Mutating an antibody against a DUF433 protein

A leucine on a short strand, beside a loop that carries an aspartate, marks this site on a bacterial DUF433 domain-containing protein. Nearby helices add tyrosines and charged side chains. The binder is an antibody Fv.

Target: MSIEIGTQAPPLQLDTDGVVRVGGTRVTLDSVVTAFSNGASAEEIVQQFPTLGLPDVYAVIAYYLGRQEEVERYLDSRREQAARIRADNETKSDQKGIRDRLMARREKGS

Starting design: VH: EVQLVESGGGLVQPGGSLRLSCAASGFTSSDYVMHWVRQAPGKGLEWVAYIYALFGVTSYADSVKGRFTISADTSKNTAYLQMNSLRAEDTAVYYCARSGSVTDLALYYWGQGTLVTVSS VL: DIQMTQSPSSLSASVGDRVTITCRASQSISDFLAWYQQKPGKAPKLLIYSADYLKSGVPSRFSGSRSGTDFTLTISSLQPEDFATYYCQQYASFPFTFGQGTKVEIK

The predicted pose of the binder on its target:
């Protein structure tokens, strides 16, 4: 029996809130990439996020390293959305117009 | 500006195959969830499939699983729908659509549609 | 799969009337509900996302609301250009599903 070498989909799933998560868990791609970028090993990441499997963490790291620029654009968009939502909630206003302006900027910017 | 242009529709016999294209401009298509939605003549809307090309994630409606394949070519900024084993009930206008933002999956942008007719 | 039951299937109203279209989800979809307008021969157009957020450029006479799994699109004063078919759509779970549509006709 020979080993077939082929392309494998990374262990990532799109949640309907637009968030990409790892290995069928609630752990976000953001969390894994951030921990790795701060110097954590895959083993340390599993210790920090114990619902993750080690093979999935290595696969995500490998995927990120192969597509760093594109994944960073996704992460930047995530950070921008979180900041806009936080600002909107801090006004504690049910002003639909304010939220629409924030969402329009997110759609245009990044 | 965001534009989506579908192409590749036409007349095809039952059991045949057809490949639809969705050429995107004004944005990088692999950064967004791209969808196909179809509408049979005189009928409502039916979601068909999505691709999030950056992450290689896809999903399909049950009515097309195993027969249709969504894919993307990032160098051409184009998404594709390969339709095999076509049936008369696949006759529809096929729309390409894009999510609103990276994390907002409502369908903000739509192409003009391309007609697929499956008839003997 | 989440079924979206939309009512009425059609309605007739006069310019200036208040029009209400309802959509019920077969299970919880949180706020992941969109409303689309489609005119004959044209692609659908997003009006409302996240149940009650108006997309930029959509007239303020359109509004959305949610009560549990029941969702409402309201046109406060119907205009001649509002003749169209309206669809709700859930995007809480794949596969995404649409209501069967409501055709709005002017008397």
């Amino acid at each position: 029996m020979s080993i077939e070498i082929g392309t494998q989909a990374p262990p990532l799933q799109l949640d309907t809130d637009g968030v990409v998560r790892v290995g069928g868990t609630r752990v976000t791609l953001d969390s894994v990439v951030t921990a790795f970028s701060n110097g954590a090993s895959a083993e340390e990441i599993v210790q920090q996020f114990p619902t993750l499997g080690l093979p999935d963490v290595y696969a995500v790291i490998a995927y990120y390293l192969g597509r760093q620029e594109e994944v960073e654009r996704y992460l930047d968009s995530r950070r921008e959305q979180a900041a806009r939502i936080r600002a909107d909630n801090e006004t504690k206003s049910d002003q639909k117009g304010i939220r629409d302006r924030l969402m329009a900027r997110r759609e245009k910017g990044s | 500006e965001v534009q989506l242009v579908e192409s590749g529709g036409g007349l095809v016999q039952p059991g045949g195959s057809l490949r639809l294209s969705c050429a995107a401009s004004g944005f990088t298509s692999s950064d967004y969830v791209m969808h196909w939605v179809r509408q049979a003549p005189g009928k409502g809307l039916e979601w068909v499939a999505y691709i999030y090309a950056l992450f290689g994630v896809t999903s399909y409606a049950d009515s097309v699983k195993g027969r249709f394949t969504i894919s993307a070519d990032t160098s051409k900024n184009t998404a594709y729908l390969q339709m095999n084993s076509l049936r008369a009930e696949d006759t529809a206008v096929y729309y390409c659509a894009r999510s609103g933002s990276v994390t907002d999956l409502a369908l903000y942008y739509w192409g003009q549609g391309t007609l697929v007719t499956v008839s003997s | 799969d989440i079924q979206m039951t939309q009512s009425p299937s059609s309605l007739s109203a006069s310019v200036g009337d208040r029009v209400t279209i309802t959509c019920r989800a077969s299970q919880s979809i949180s706020d992941f509900l969109a409303w689309y307008q489609q005119k004959p021969g044209k692609a659908p157009k997003l009006l409302i996302y996240s149940a009650d957020y108006l997309k930029s450029g959509v007239p303020s006479r359109f509004s959305g609301s949610r009560s549990g799994t029941d969702f409402t699109l309201t046109i406060s004063s119907l205009q001649p250009e509002d003749f169209a078919t309206y669809y709700c759509q859930q995007y809480a779970s794949f596969p995404f599903t649409f209501g069967q549509g409501t055709k709005v006709e002017i008397k």

All structures and binding changes here are computed, and no measurement confirms them. H: and L: mark the binder's heavy and light chains, each numbered sequentially, and residues without a prefix are the target's. Each variant is made from, and compared with, the working design, the best so far.

At the start, that leucine, L14, lies against H:V33, H:Y50, H:Y52 and H:L105. In CDR-H2, H:F55 nestles among L12, V20, L29, Y63 and Y74. H:D31 pairs with R73, while the light chain meets the loop at T16 and D17.

Is the variant with H:Y50L and H:G56F expected to keep, gain or lose binding? Prediction: likely to keep it, about unchanged. The smaller H:L50 only grazes L14, while H:F56 reaches A9, P10 and Y63. The binder shifts, and CDR-H3 loses contact with Y74 and Q81. Gains and losses may cancel, and the working design stays.

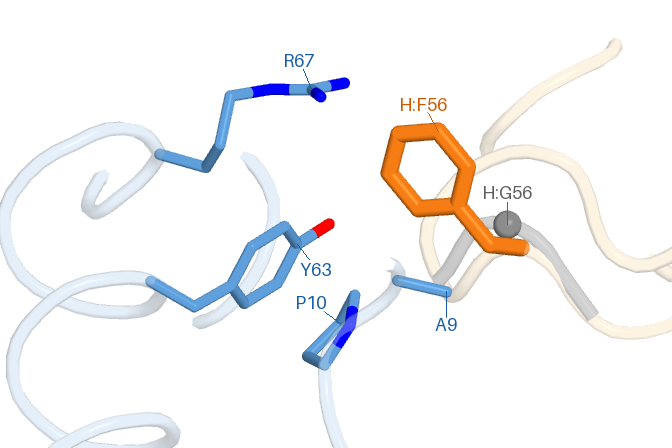
H:G56F near A9, P10 and Y63, with the old side chain gray, the new one orange and target residues blue. Throughout, dashed lines are the polar contacts of just the one model drawn; the description keeps to bonds found in a majority of the models.

If the binder carried H:F55L and L:F94Q, would binding get stronger? Prediction: no, it would weaken. One mutation shrinks the side chain in the hydrophobic pocket, and the other replaces the CDR-L3 ring against T16 with a polar amide. The variant cannot be placed reliably, so either could be responsible. It is dropped.

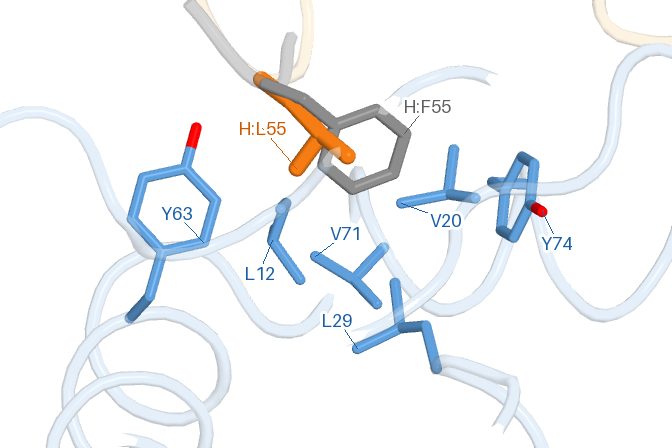
H:F55L laid onto the earlier pose, among L12, V20, Y63 and Y74.

Does the L:F32K variant lose affinity? Prediction: no, it gains affinity. In CDR-L1, a phenylalanine resting against D17 becomes a lysine that forms a salt bridge with it. A positive charge probably suits this carboxylate better than a nonpolar ring does. The mutation enters the working design.

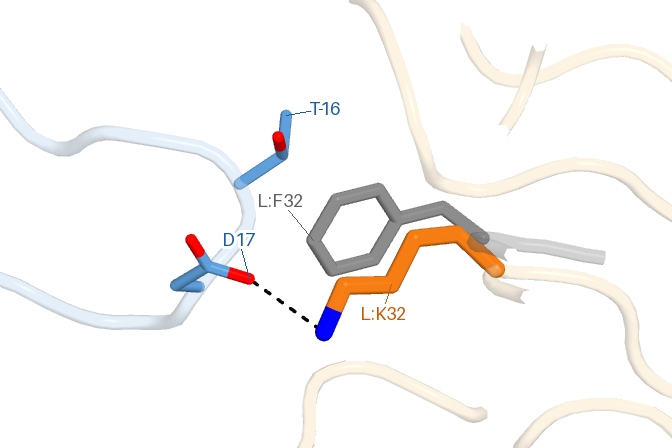
L:F32K beside T16 and D17.

Is the combination of H:S30D, H:F55L and H:G100Y a gain, a loss or neutral? Prediction: a gain. The binder shifts, and H:D30 takes over the R73 salt bridge from H:D31. H:L55 lies against E70, V71 and Y74, with backbone hydrogen bonds to Y63 and R67, and H:Y50 bonds to the L14 backbone. H:Y100 finds no lasting contact.

No single mutation can take the credit, and all three are carried forward. Leucine is evidently workable at H:55, which casts some suspicion on L:F94Q earlier, although the background differs.

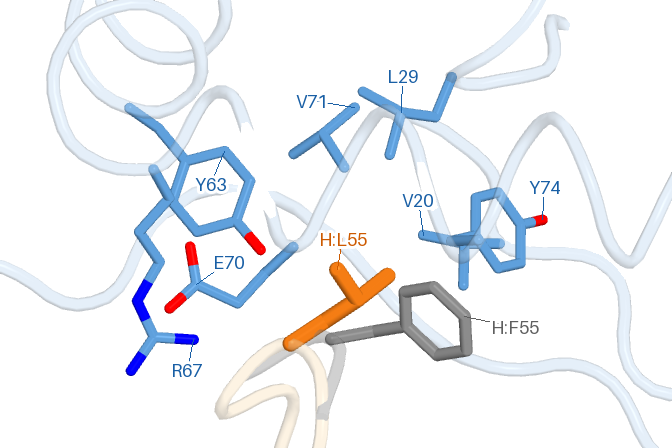
H:F55L near Y63, R67, V71 and Y74, with the old binder laid onto the new pose.

Do H:G56D, L:Y49I and L:F96W reduce the binder's hold? Prediction: yes, the hold is reduced. H:D56 only brushes R67, and L:W96 loses a faint touch on T16. Framework residue L:I49 reaches M103, and H:Y100 meets R106 and G109. These contacts near the target's C-terminus may not repay the lost hydrogen bonds from H:L55 to R67 and from L:K32 to the T16 backbone. None is kept.

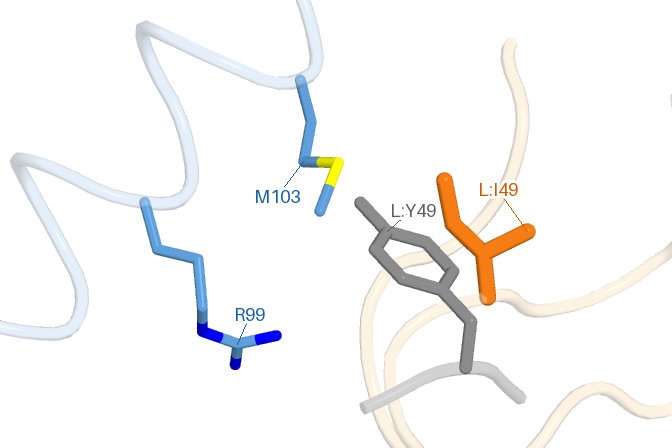
L:Y49I near R99 and M103.

What is the call on H:L55Y with H:V57I: keep, cut or indifferent? Prediction: cut, as binding worsens greatly. H:Y55 bonds to the Y74 backbone but gives up V71 and R67, while H:I57 adds V20 to its contacts with L12 and Q13. The contacts hardly explain so large a loss, though two bulkier neighbors may crowd the site.

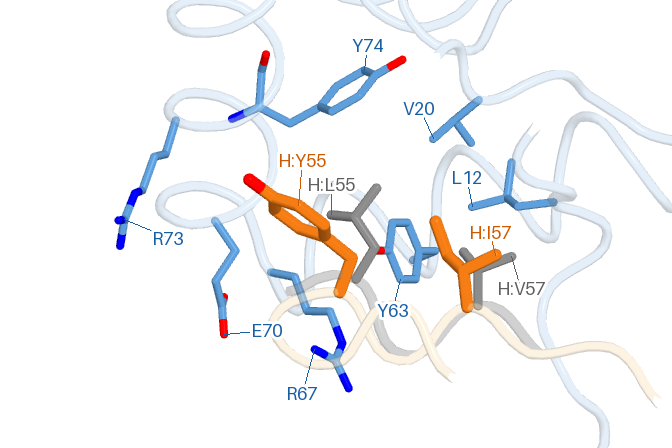
H:L55Y and H:V57I near L12, V20, Y63 and Y74.

Would you expect H:L55Q with L:A92Y to keep, gain or lose binding? Prediction: likely to lose a great deal, with no dependable pose. Glutamine brings a polar group to V71 and Y74, and tyrosine adds bulk where the L:A92 backbone bonds to T16. Either could do the harm, and both are discarded.

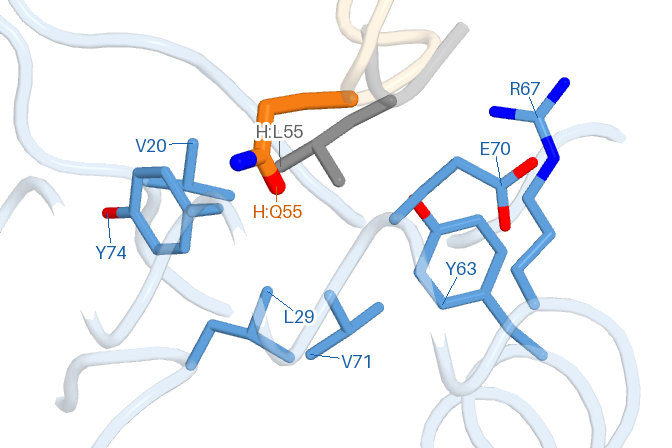
H:L55Q laid onto the earlier pose, near Y63, V71 and Y74.

With H:V57D and H:V102I, would binding get stronger? Prediction: no, it would be much weaker, and no clear placement emerges. H:V57 lay against L12 and Q13, and H:V102 against L14. Burying a charge beside L12 seems costlier than lengthening a valine, but the pair does not separate the two effects. Neither is kept.

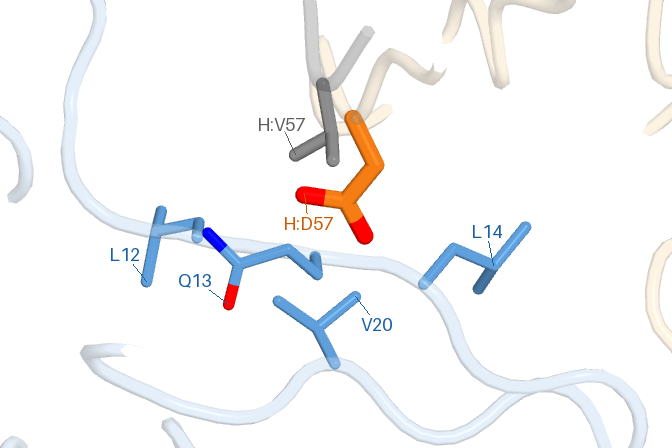
H:V57D laid onto the earlier pose, beside L12, Q13 and L14.

Does the variant with H:L55S, H:V57D and H:T103V lose affinity? Prediction: yes, a large amount, and its pose is uncertain. H:T103 only skimmed the target, so the likelier cause is the loss of nonpolar side chains against V71, Y74 and L12. The working design stands.

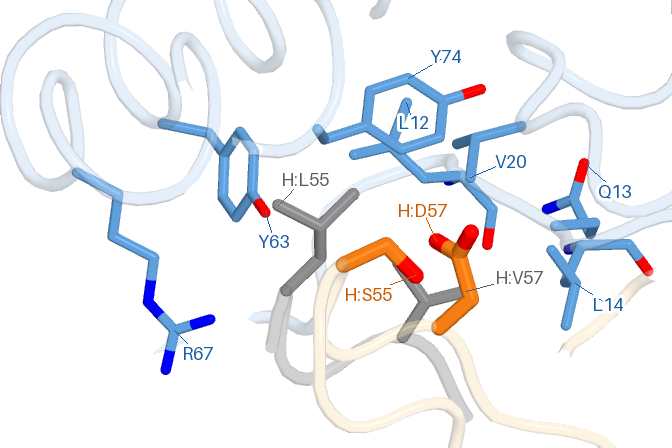
H:L55S and H:V57D laid onto the earlier pose, near L12, Y63 and Y74.

How would you label L:K32R: gain, loss or neutral? Prediction: loss. Arginine retains the D17 salt bridge and the bond to the T16 backbone, and even adds a hydrogen bond to T16. These contacts do not explain the decline, though the broader guanidinium group may fit less comfortably. Lysine stays.

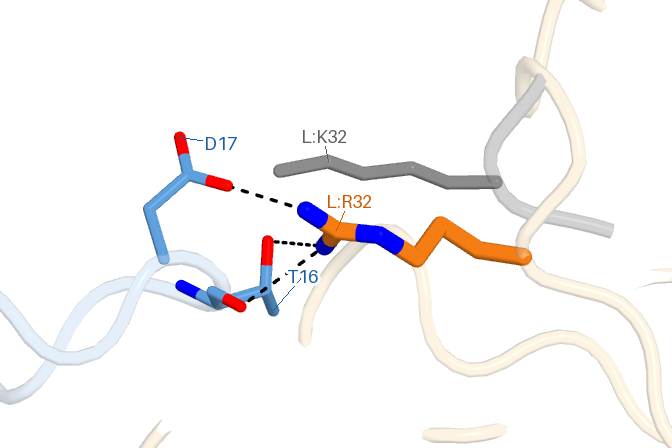
L:K32R beside T16 and D17.

May I ask whether H:T103E loosens the binder's hold? Prediction: yes, it does. In CDR-H3, threonine lightly touched T16, D17, G18 and Q81, whereas glutamate lies against Q81 and pairs with R106. A charge near D17 could cost more than that salt bridge returns. Threonine stays.

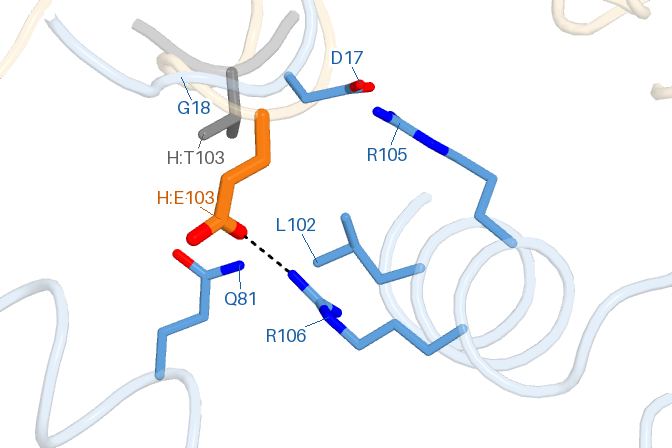
H:T103E near D17, Q81 and R106.

Keep, cut or indifferent for H:Y52G with L:L54M? Prediction: cut, since binding falls sharply and no convincing pose remains. L:L54 had no regular contact with the target, while H:Y52 covered L14, V20 and Y74. Removing that side chain probably leaves a gap between strand and helix.

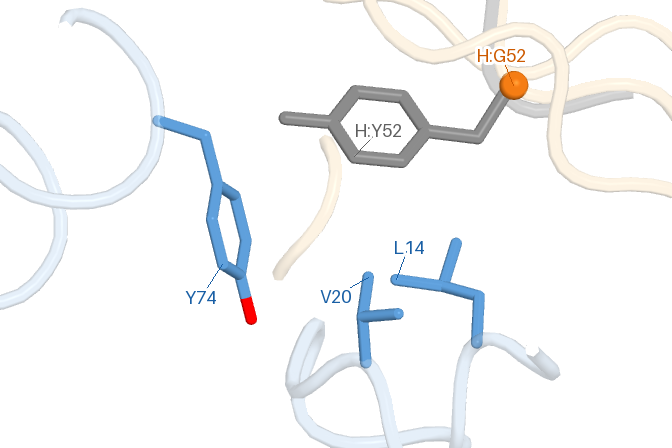
H:Y52G beside L14, V20 and Y74.

Is H:V57W expected to keep, gain or lose binding? Prediction: likely to lose heavily. The model cannot settle on a pose. Tryptophan is hydrophobic but far larger than valine, so this lone mutation suggests that room beside L12 and Q13 is limited. Valine remains.

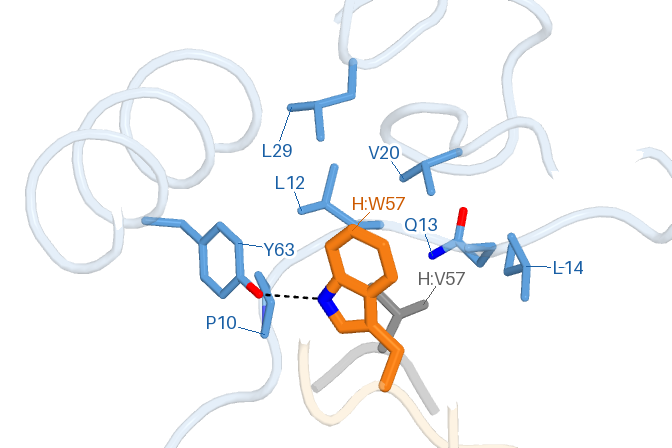
H:V57W laid onto the earlier pose, near L12, Q13 and V20.

If the binder carried H:Y52R and L:S93E, would it bind more strongly? Prediction: yes, it would. Arginine gives up V20 but still lies along L14 and Y74, and it adds a hydrogen bond to the G18 backbone. Its long stem can pack while its tip donates hydrogen bonds. L:E93 grazes T16, as serine did, so arginine is the likelier contributor, though it is not tested alone. Both join the working design.

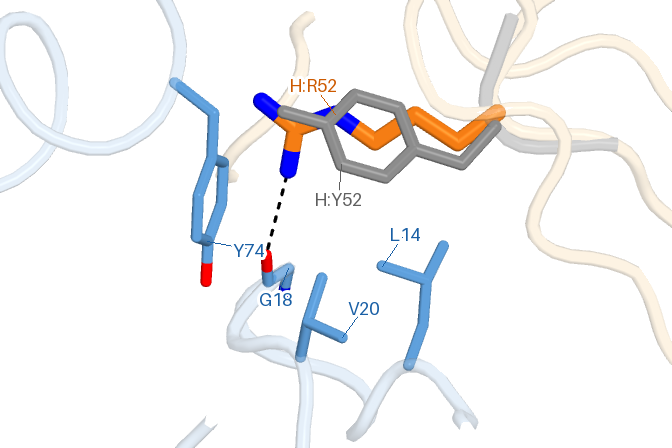
H:Y52R beside L14, G18, V20 and Y74.

Does the variant with L:D31E, L:S50G and L:F96L lose affinity? Prediction: yes, affinity is lost. The first two positions stay clear of the target, and L:L96 loses a slight contact with T16. The binder shifts, with L:Y91 bonding to T16 and H:T103 leaving Q81. The effect may be indirect, through altered loop support. The variant is set aside.

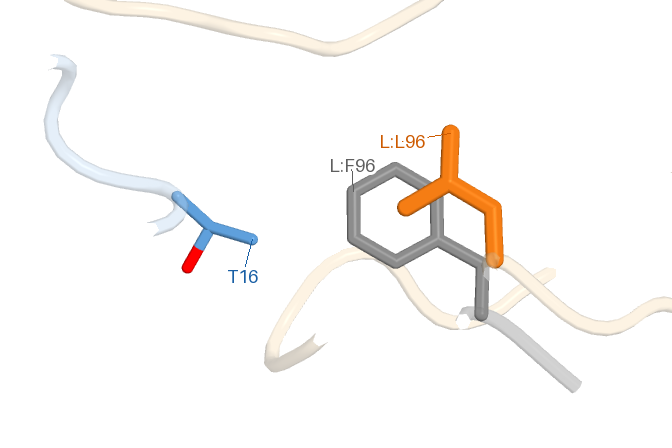
L:F96L near T16.

Is H:R52P a gain, a loss or neutral? Prediction: a large loss, with no trustworthy pose. Proline lacks the reach to span L14 and Y74, has no donor for G18, and may distort CDR-H2. Arginine stays.

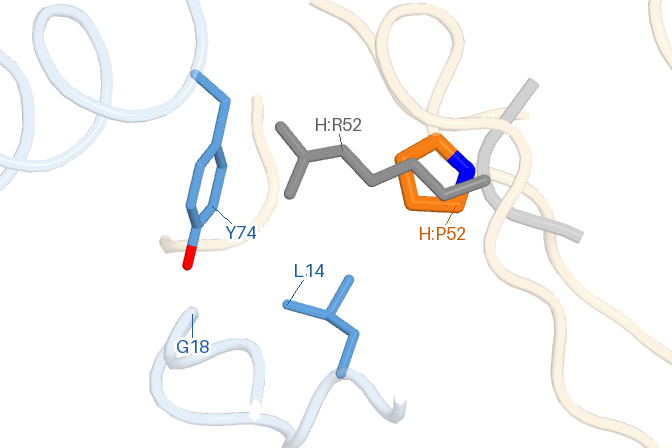
H:R52P beside L14, G18 and Y74.

The best design overall carries H:S30D, H:Y52R, H:F55L, H:G100Y, L:F32K and L:S93E. It is predicted to bind far better than the start, and its interface is modelled with confidence.

Final design: VH: EVQLVESGGGLVQPGGSLRLSCAASGFTSDDYVMHWVRQAPGKGLEWVAYIRALLGVTSYADSVKGRFTISADTSKNTAYLQMNSLRAEDTAVYYCARSYSVTDLALYYWGQGTLVTVSS VL: DIQMTQSPSSLSASVGDRVTITCRASQSISDKLAWYQQKPGKAPKLLIYSADYLKSGVPSRFSGSRSGTDFTLTISSLQPEDFATYYCQQYAEFPFTFGQGTKVEIK

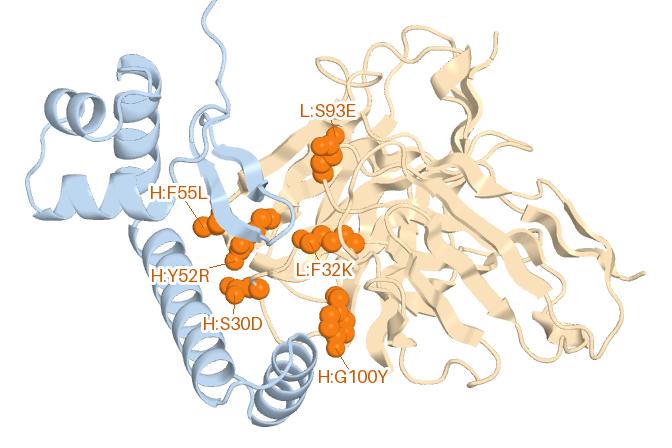
The final complex, with the target pale blue, the binder pale orange and side chains that differ from the start as orange spheres.

For this target, the predictions favor a close fit around L14, supplied by H:V33, H:Y50, H:R52 and L:F94. H:52 needs a side chain long enough to span L14 and Y74, with arginine also reaching the G18 backbone. H:55 appears to suit leucine against V71 and Y74, and H:57 a compact nonpolar valine against L12 and Q13. At the edges, the favored designs place lysine at L:32 for D17 and aspartate at H:30 for R73, while backbone hydrogen bonds from H:L54, H:L55 and L:A92 hold R67, Y63 and T16.

The predictions argue against proline at H:52, tryptophan at H:57, arginine at L:32 and glutamate at H:103. Less certainly, because these come with other mutations, they disfavor glycine at H:52, tyrosine or polar residues at H:55, and aspartate at H:57. An added hydrogen bond or salt bridge does not by itself ensure better predicted binding.